# Side-chain replacements in a nanobody designed against a DUF5615 protein

The target is a DUF5615 domain-containing protein from Bacteroidota, and the sequence used here may represent one domain of it. The site spans helix, strand and loop residues, combining several arginines with aromatic and aliphatic side chains.

Target sequence: MKILANENFPKASIQWLRERHVDIISVGEHYSGSKDEEVMNLAIQENRTILTFDRDYGELIFKKGYKPLAGVVYFRWNSFTPEAPGQFIHELLTNADVQLTGNFSVIDENFIIRQRKI

Starting nanobody (VHH): QVQLQESGGGLVQAGGSLRLSCAASGSDVEISFVTWYRQAPGKQREWVATMDMDGSTKYASSVEGRFTLSRDNAKNTVYLQMNSLKPEDTAVYYCNLDNLIDEYWGQGTQVTVSS

In silico complex, binder last:
């Protein structure tokens, strides 16, 4: 699983995942200030799953027709420890019942996952 | 523009039944998560039941076995059949439609269960 963390994804979560050998690139480290369309194109080019707190990615996929087939994970979270998104994503990566590839996945504050095919 | 219209509320005696409807225009219930919530006076809004895009359903423990979700895709409508009603079910019931891009709410419909 190759990941692209959007700019607002917490640094503590990125570090937590890297310590567990997850292949993750951070927009905030290498592409700061990139527009969502640019992040989307990078994810498509490199076949990376996007992690984001920004709802705009749903519009890019379903209204604008982008096809990030490695998947997008959108956290609808307002309050969390900086490590929590990374810890939760790591659990999903080991869960055979959840497929991130090919899906727009929305995670709410109760950890309920809702998915829509890309 | 998406609009949700709830209907079917009213006054009913304990043990009775009502069927709530949530009719959508401008967005399809078939490609949405459809959820009913309720709010009694002076209380926080509570989850009642959800139907996901594949038609599978989940219910709060307080209503399971008594309430049933269904949908009619041709009418773009979701129904909540409420049986064996109790005074504790008295609340304003709200329909929520979420297609994972946008979320929509109805205005609510009052359900009152008399003892």
């Amino acid at each position: 699983m190759k990941i692209l963390a959007n700019e607002n994804f917490p640094k503590a979560s990125i570090q937590w995942l890297r310590e567990r050998h997850v292949d993750i690139i951070s927009v905030g480290e290498h592409y700061s200030g990139s527009k969502d369309e640019e992040v989307m194109n990078l994810a498509i080019q490199e076949n990376r799953t996007i992690l984001t707190f920004d709802r705009d990615y749903g519009e890019l996929i379903f209204k604008k027709g982008y096809k990030p087939l490695a998947g997008v994970v959108y956290f609808r979270w307002n309050s969390f420890t900086p490590e929590a998104p990374g810890q939760f994503i790591h659990e999903l990566l080991t869960n055979a019942d959840v497929q991130l590839t090919g899906n727009f996945s929305v995670i709410d504050e109760n950890f309920i996952i809702r998915q829509r095919k890309i | 523009q998406v609009q949700l219209q709830e209907s079917g509320g009213g006054l009913v005696q304990a043990g009775g039944s009502l069927r709530l409807s949530c009719a959508a225009s401008g967005s399809d219930v078939e490609i949405s998560f459809v959820t009913w919530y309720r709010q009694a006076p002076g209380k926080q809004r509570e989850w009642v039941a959800t139907m996901d895009m594949d038609g599978s359903t989940k219910y709060a423990s307080s209503v399971e076995g008594r309430f049933t979700l269904s949908r009619d895709n041709a009418k773009n409508t979701v129904y909540l059949q409420m049986n064996s009603l109790k005074p504790e079910d008295t609340a304003v019931y709200y329909c929520n439609l979420d297609n994972l891009i946008d979320e929509y709410w109805g205005q609510g419909t009052q359900v009152t269960v008399s003892s």

All structures are models, and all effects on binding are predicted from them rather than measured. Residues are numbered sequentially along each chain, not by an antibody scheme. Each variant is made from the running best and compared with it.

In the starting model, the nanobody's third binding loop, CDR3, supplies most contacts. Its Asp98 and Asp102 form salt bridges to target arginines, while Leu100 and Ile101 lie against nonpolar side chains.

## Contacts around the target arginines

Variant 1 changes phenylalanine 33 to tyrosine in CDR1 and methionine 53 to isoleucine in CDR2, and computed binding goes up. Tyr33 keeps the ring contact with target Arg114 and adds a hydrogen bond to the backbone of target Gln115. Ile53 rests against target Arg116 as methionine does, and binder Ile31 now joins it there. The new hydroxyl is a plausible contributor, but neither replacement is tested alone. Both are carried forward.

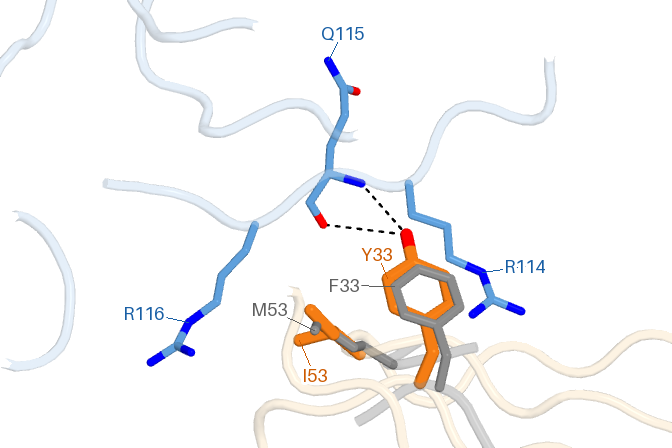
Phenylalanine 33 to tyrosine and methionine 53 to isoleucine, with old side chains gray, new ones orange, and target Arg114, Gln115 and Arg116 blue. Dashes in these pictures mark polar contacts in a single prediction; some don't hold up in repeat predictions, and the text doesn't count them.

Variant 2, glutamate 103 to isoleucine in CDR3, is predicted to improve binding. Despite its complementary charge, the glutamate only grazes target Arg76, whereas isoleucine packs against it. Arginine offers a hydrocarbon stem as well as a charge, so close packing may be worth more here than a poorly placed acid. Binder Ile101 loses contact with target Lys63, but this variant becomes the running best.

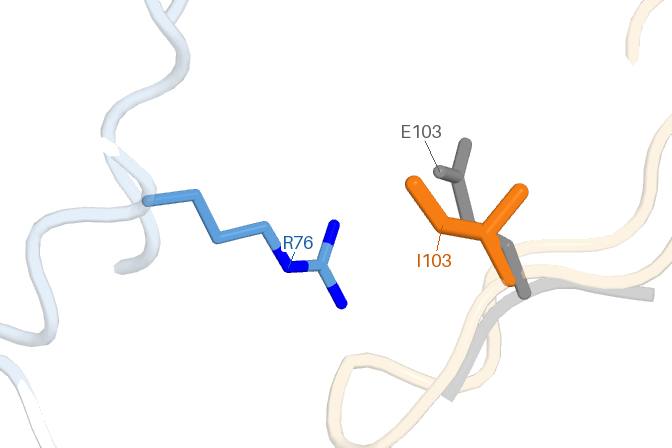
Glutamate 103 to isoleucine, beside target Arg76.

## The strand surface at target Arg114

In variant 3, tyrosine 33 to asparagine and leucine 100 to arginine together make the modelled interaction much weaker. In the running best, Leu100 sits among target Phe104, Val106, Arg114, Gln115 and Arg116. The variant cannot be placed reliably, so its contacts are unknown. A positive charge is probably unwelcome between nonpolar residues and arginines, although losing the Tyr33 ring could also be responsible.

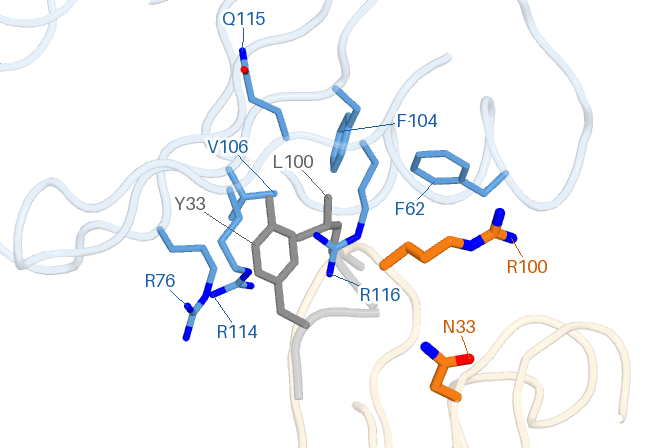
Leucine 100 to arginine and tyrosine 33 to asparagine, with target residues including Phe104, Val106 and Arg114.

Variant 4 combines tyrosine 33 to glutamine with aspartate 98 to glutamine and is expected to hurt severely. No dependable binding geometry emerges. Neutral glutamine can reproduce neither the salt bridges from Asp98 to target Arg76 and Arg114 nor the flat face of Tyr33, and the two effects cannot be separated here.

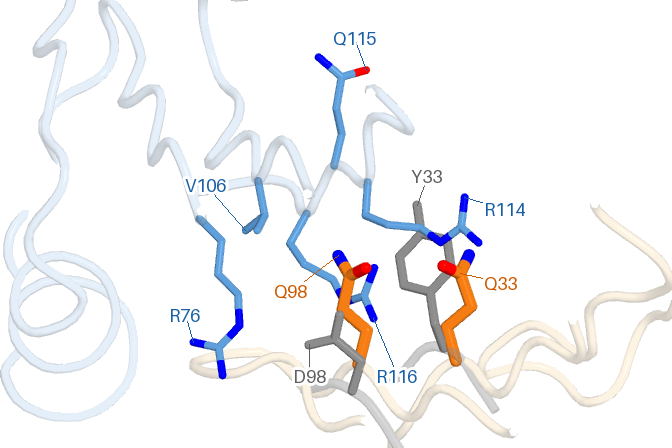
Aspartate 98 to glutamine and tyrosine 33 to glutamine, with target residues including Arg76, Arg114 and Gln115.

With tyrosine 33 to lysine, variant 5, computed binding goes down. The ring contact and hydrogen bond give way to a positive charge near target Arg114, which loses its salt bridge to binder Asp98 and a hydrogen bond to binder Thr35. Binder Ile53 moves its contact from target Arg116 to Arg114. A new salt bridge from binder Asp52 to Arg114 and a backbone hydrogen bond from binder Asn99 to Arg116 apparently fail to compensate.

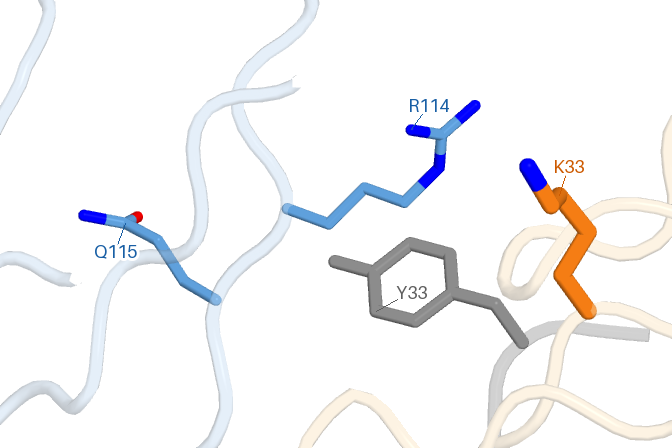
Tyrosine 33 to lysine, beside target Arg114 and Gln115.

Variant 6, tyrosine 33 to aspartate, is predicted to destabilize the complex greatly. An acid might seem a natural partner for target Arg114, yet the model finds no trustworthy arrangement. Since both charges fare worse than tyrosine, this position probably depends more on the ring's shape and reach than on electrostatics.

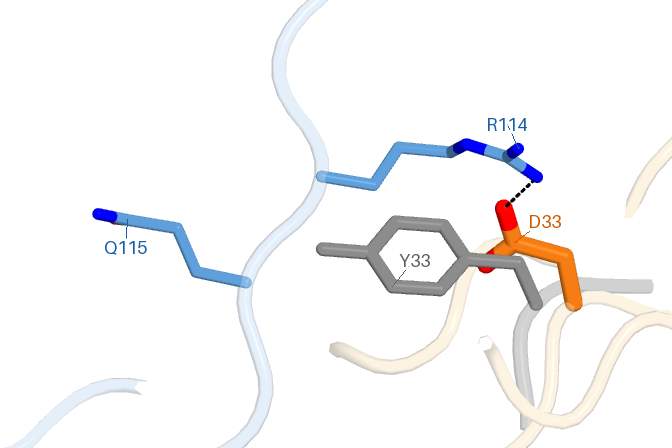
Tyrosine 33 to aspartate, beside target Arg114 and Gln115.

## The center of CDR3

Variant 7 changes isoleucine 101 to aspartate, and computed binding drops sharply. Ile101 lies along a target helix at Gly58, Glu59 and Phe62, while the aspartate only brushes target Arg55 and Arg76. The nanobody shifts, and its Thr35 loses the hydrogen bond to target Arg114. Lost nonpolar packing, perhaps with repulsion from Glu59, is a likely cause.

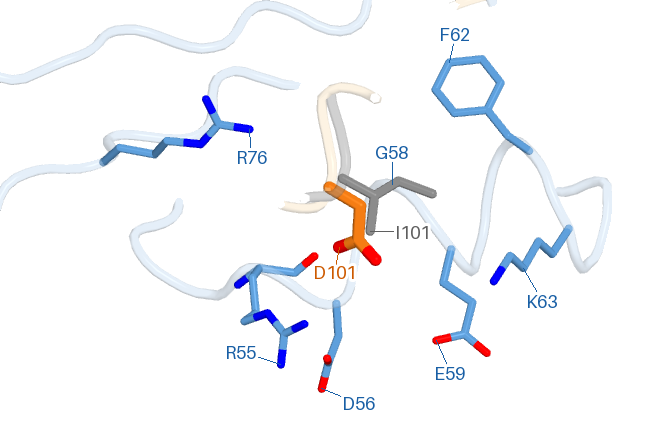
Isoleucine 101 to aspartate, with target residues including Arg55, Gly58, Glu59, Phe62 and Arg76.

Variant 8 pairs isoleucine 53 to tyrosine with leucine 100 to tryptophan and is predicted to impair binding. Both new residues retain the earlier packing. Tyr53 adds a hydrogen bond to the backbone of target Lys117, Trp100 reaches target Phe62, and binder Ile101 gains contact with target Arg55 and Lys63. However, the hydrogen bonds from binder Tyr33 to target Gln115 and from binder Thr35 to target Arg114 disappear. The added bulk may disturb CDR1, though neither replacement can be singled out.

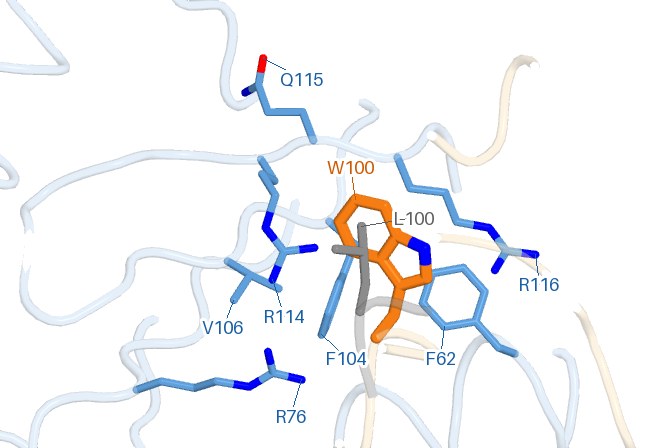
Leucine 100 to tryptophan, with target residues including Phe62, Phe104 and Val106.

The modelled interaction in variant 9, aspartate 98 to glycine, gets far weaker. The nanobody's position becomes uncertain. Glycine removes the carboxylate that bridges target Arg76 and Arg114 and may also loosen the loop, suggesting that Asp98 serves as an anchor.

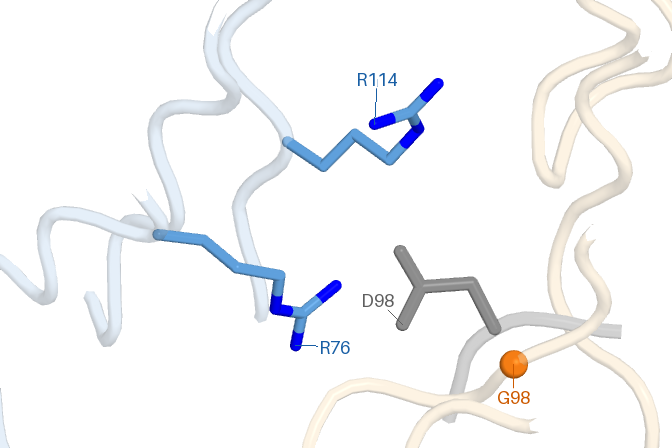
Aspartate 98 to glycine, beside target Arg76 and Arg114.

## Positions facing target Arg116 and Arg76

Variant 10 introduces isoleucine 31 to aspartate in CDR1 and isoleucine 103 to glutamate, leaving computed binding essentially unchanged. Asp31 keeps the contact with target Arg116 and adds a salt bridge, while Glu103 gives up most of the contact with target Arg76. Binder Asn99 gains a backbone hydrogen bond to Arg116, and binder Ile101 touches target Lys63 again. A gain and a loss may be cancelling. The running best remains variant 2.

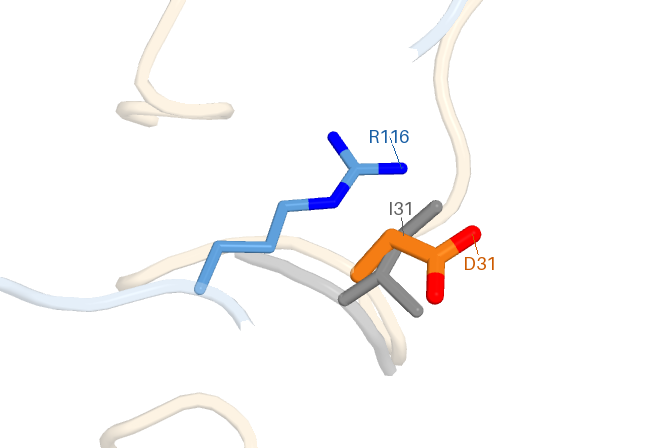
Isoleucine 31 to aspartate, beside target Arg116.

Aspartate 98 to tryptophan, variant 11, is expected to hurt greatly. No reliable complex is available to inspect, but a large neutral ring cannot form the salt bridges to target Arg76 and Arg114. Added bulk appears to be no substitute for the charge.

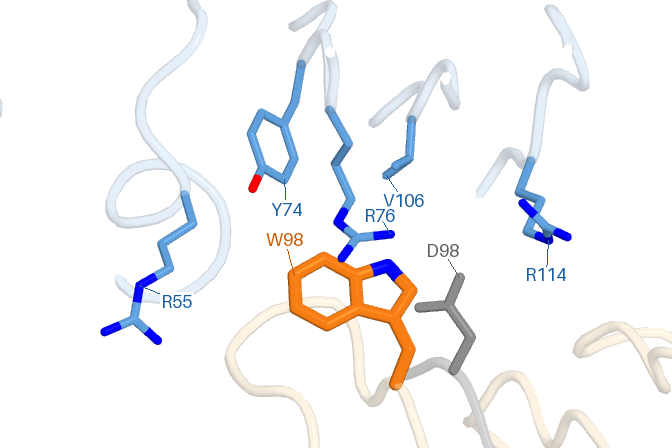
Aspartate 98 to tryptophan, with target Arg55, Tyr74, Arg76, Val106 and Arg114.

Variant 12 changes isoleucine 103 to tryptophan, and the modelled interaction gets weaker. Tryptophan still lies against target Arg76, and binder Ile101 regains target Lys63, so the contacts do not explain the decline.

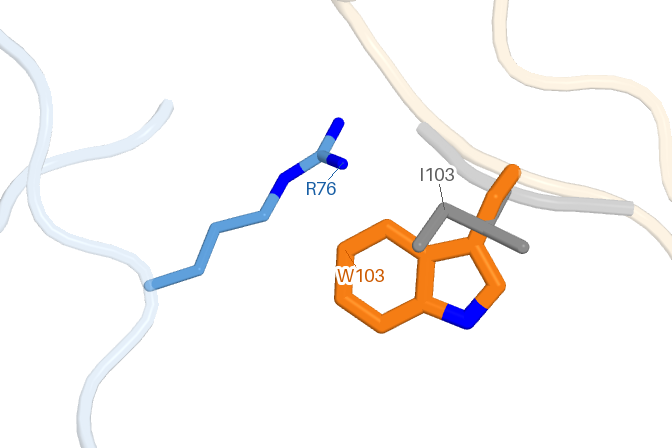
Isoleucine 103 to tryptophan, beside target Arg76.

## Where CDR1 and CDR3 meet the target strands

Variant 13, leucine 100 to tyrosine, is predicted to impair binding severely. Tyrosine contacts the same residues as leucine and adds a hydrogen bond to the backbone of target Gln115. Binder Tyr33 loses its own bond to that backbone, and binder Thr35 loses its bond to target Arg114. The same losses accompany Trp100 in variant 8, suggesting that an aromatic ring here interferes with CDR1. Size alone does not account for the severity, since the tryptophan-containing variant suffers less.

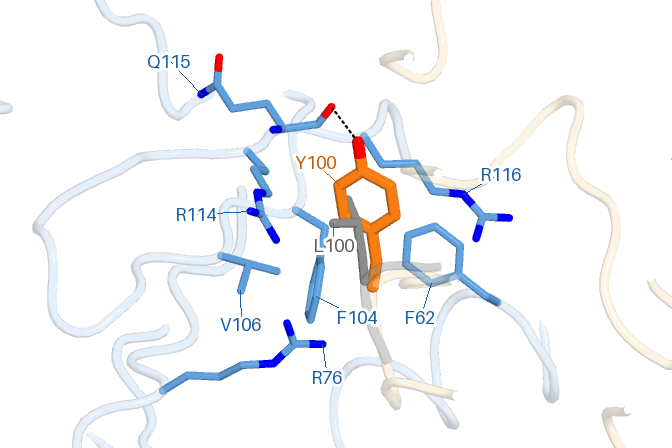
Leucine 100 to tyrosine, with target residues including Phe104, Val106, Arg114 and Gln115.

In variant 14, aspartate 98 to lysine sends computed binding steeply down. The model cannot settle on a placement. Lysine would bring a positive charge to target Arg76 and Arg114, but neutral replacements also fare badly, so the missing carboxylate is the simplest shared explanation.

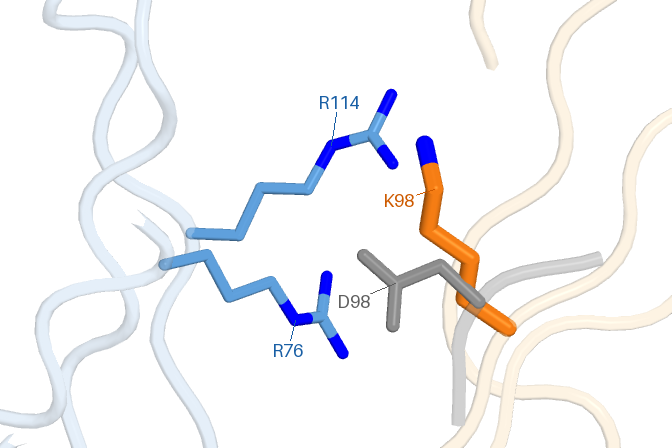
Aspartate 98 to lysine, with the variant laid onto the earlier design's pose beside target Arg76 and Arg114.

Variant 15 makes two CDR1 replacements, tyrosine 33 to glutamate and threonine 35 to tryptophan, and is predicted to destabilize the complex strongly. Both original residues engage target Arg114, one by packing and the other by a hydrogen bond. The new geometry is too uncertain to interpret, and either the lost ring or crowding by tryptophan could contribute.

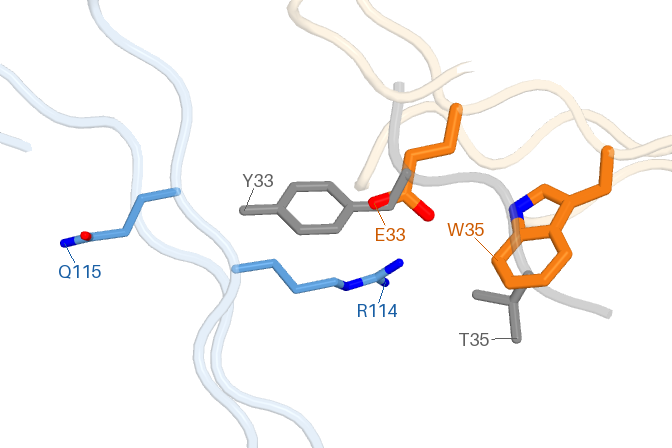
Tyrosine 33 to glutamate and threonine 35 to tryptophan, beside target Arg114 and Gln115.

With tyrosine 33 to proline, variant 16, the modelled interaction gets much weaker. Proline still touches target Arg114 but offers no hydrogen bond to target Gln115. Elsewhere, binder Thr35, Ile53 and Leu100 lose their respective interactions with target Arg114, Arg116 and Gln115. Proline's constrained backbone may reshape CDR1 and disturb its neighbors.

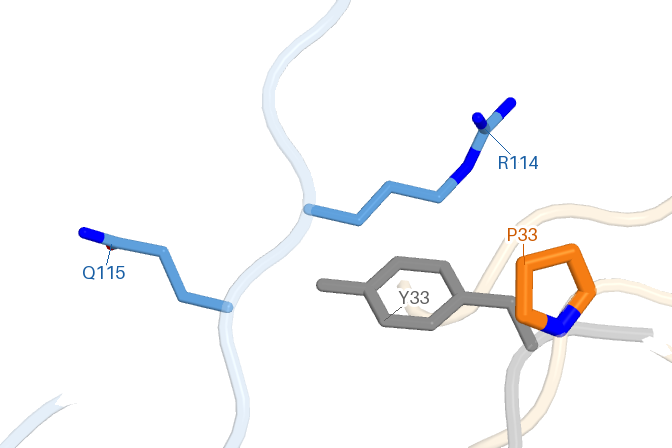
Tyrosine 33 to proline, beside target Arg114 and Gln115.

Variant 17, isoleucine 31 to aspartate, is expected to help. Aspartate preserves the packing against target Arg116 and adds a salt bridge, so charge pairing comes at no apparent cost in contact. This supports the inference that Glu103 masks the benefit in variant 10. The replacement is kept.

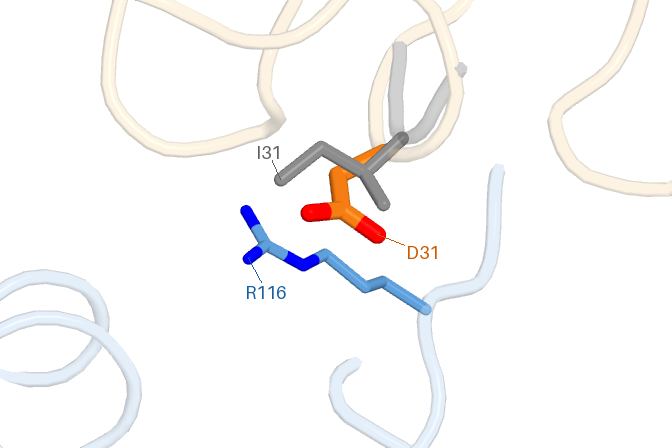
Isoleucine 31 to aspartate, with target Arg116.

## The interface as a whole

Variant 17 is the best design overall. It carries isoleucine 31 to aspartate, phenylalanine 33 to tyrosine, methionine 53 to isoleucine and glutamate 103 to isoleucine. Its predicted binding is far better than that of the starting nanobody, and its interface is modelled with confidence.

Final nanobody: QVQLQESGGGLVQAGGSLRLSCAASGSDVEDSYVTWYRQAPGKQREWVATMDIDGSTKYASSVEGRFTLSRDNAKNTVYLQMNSLKPEDTAVYYCNLDNLIDIYWGQGTQVTVSS

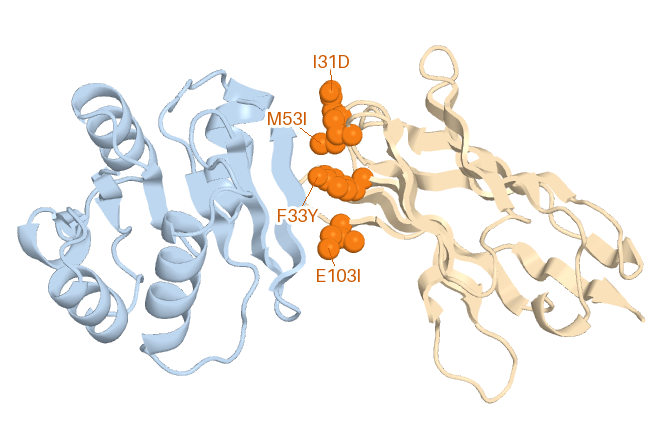
The whole final complex, with the target pale blue, the nanobody pale orange, and side chains that differ from the start as orange spheres.

Against this target, the predictions favor precisely placed acids around a nonpolar center. On the binder, Asp98 bridges target Arg76 and Arg114 and tolerates none of the replacements tried, while Asp31 pairs with target Arg116. Binder Asp102 pairs with target Arg55 and binder Asn99 makes a backbone hydrogen bond to Arg116, although neither is varied. The favored packing residues are Leu100 against target Phe104 and Val106, Ile101 along the target helix, and Ile103 against Arg76. Binder position 33 is best served by tyrosine, which lies on Arg114 and bonds to the target backbone, though its gain over phenylalanine is not separated from that of Ile53.

The predictions disfavor removing the acid at binder position 98, placing a charge or proline at 33, and introducing large aromatic rings at 100 or 103. They also disfavor adding acids simply because the site is rich in arginine: at 33, 101 and 103, a well-packed neutral side chain is predicted to bind better.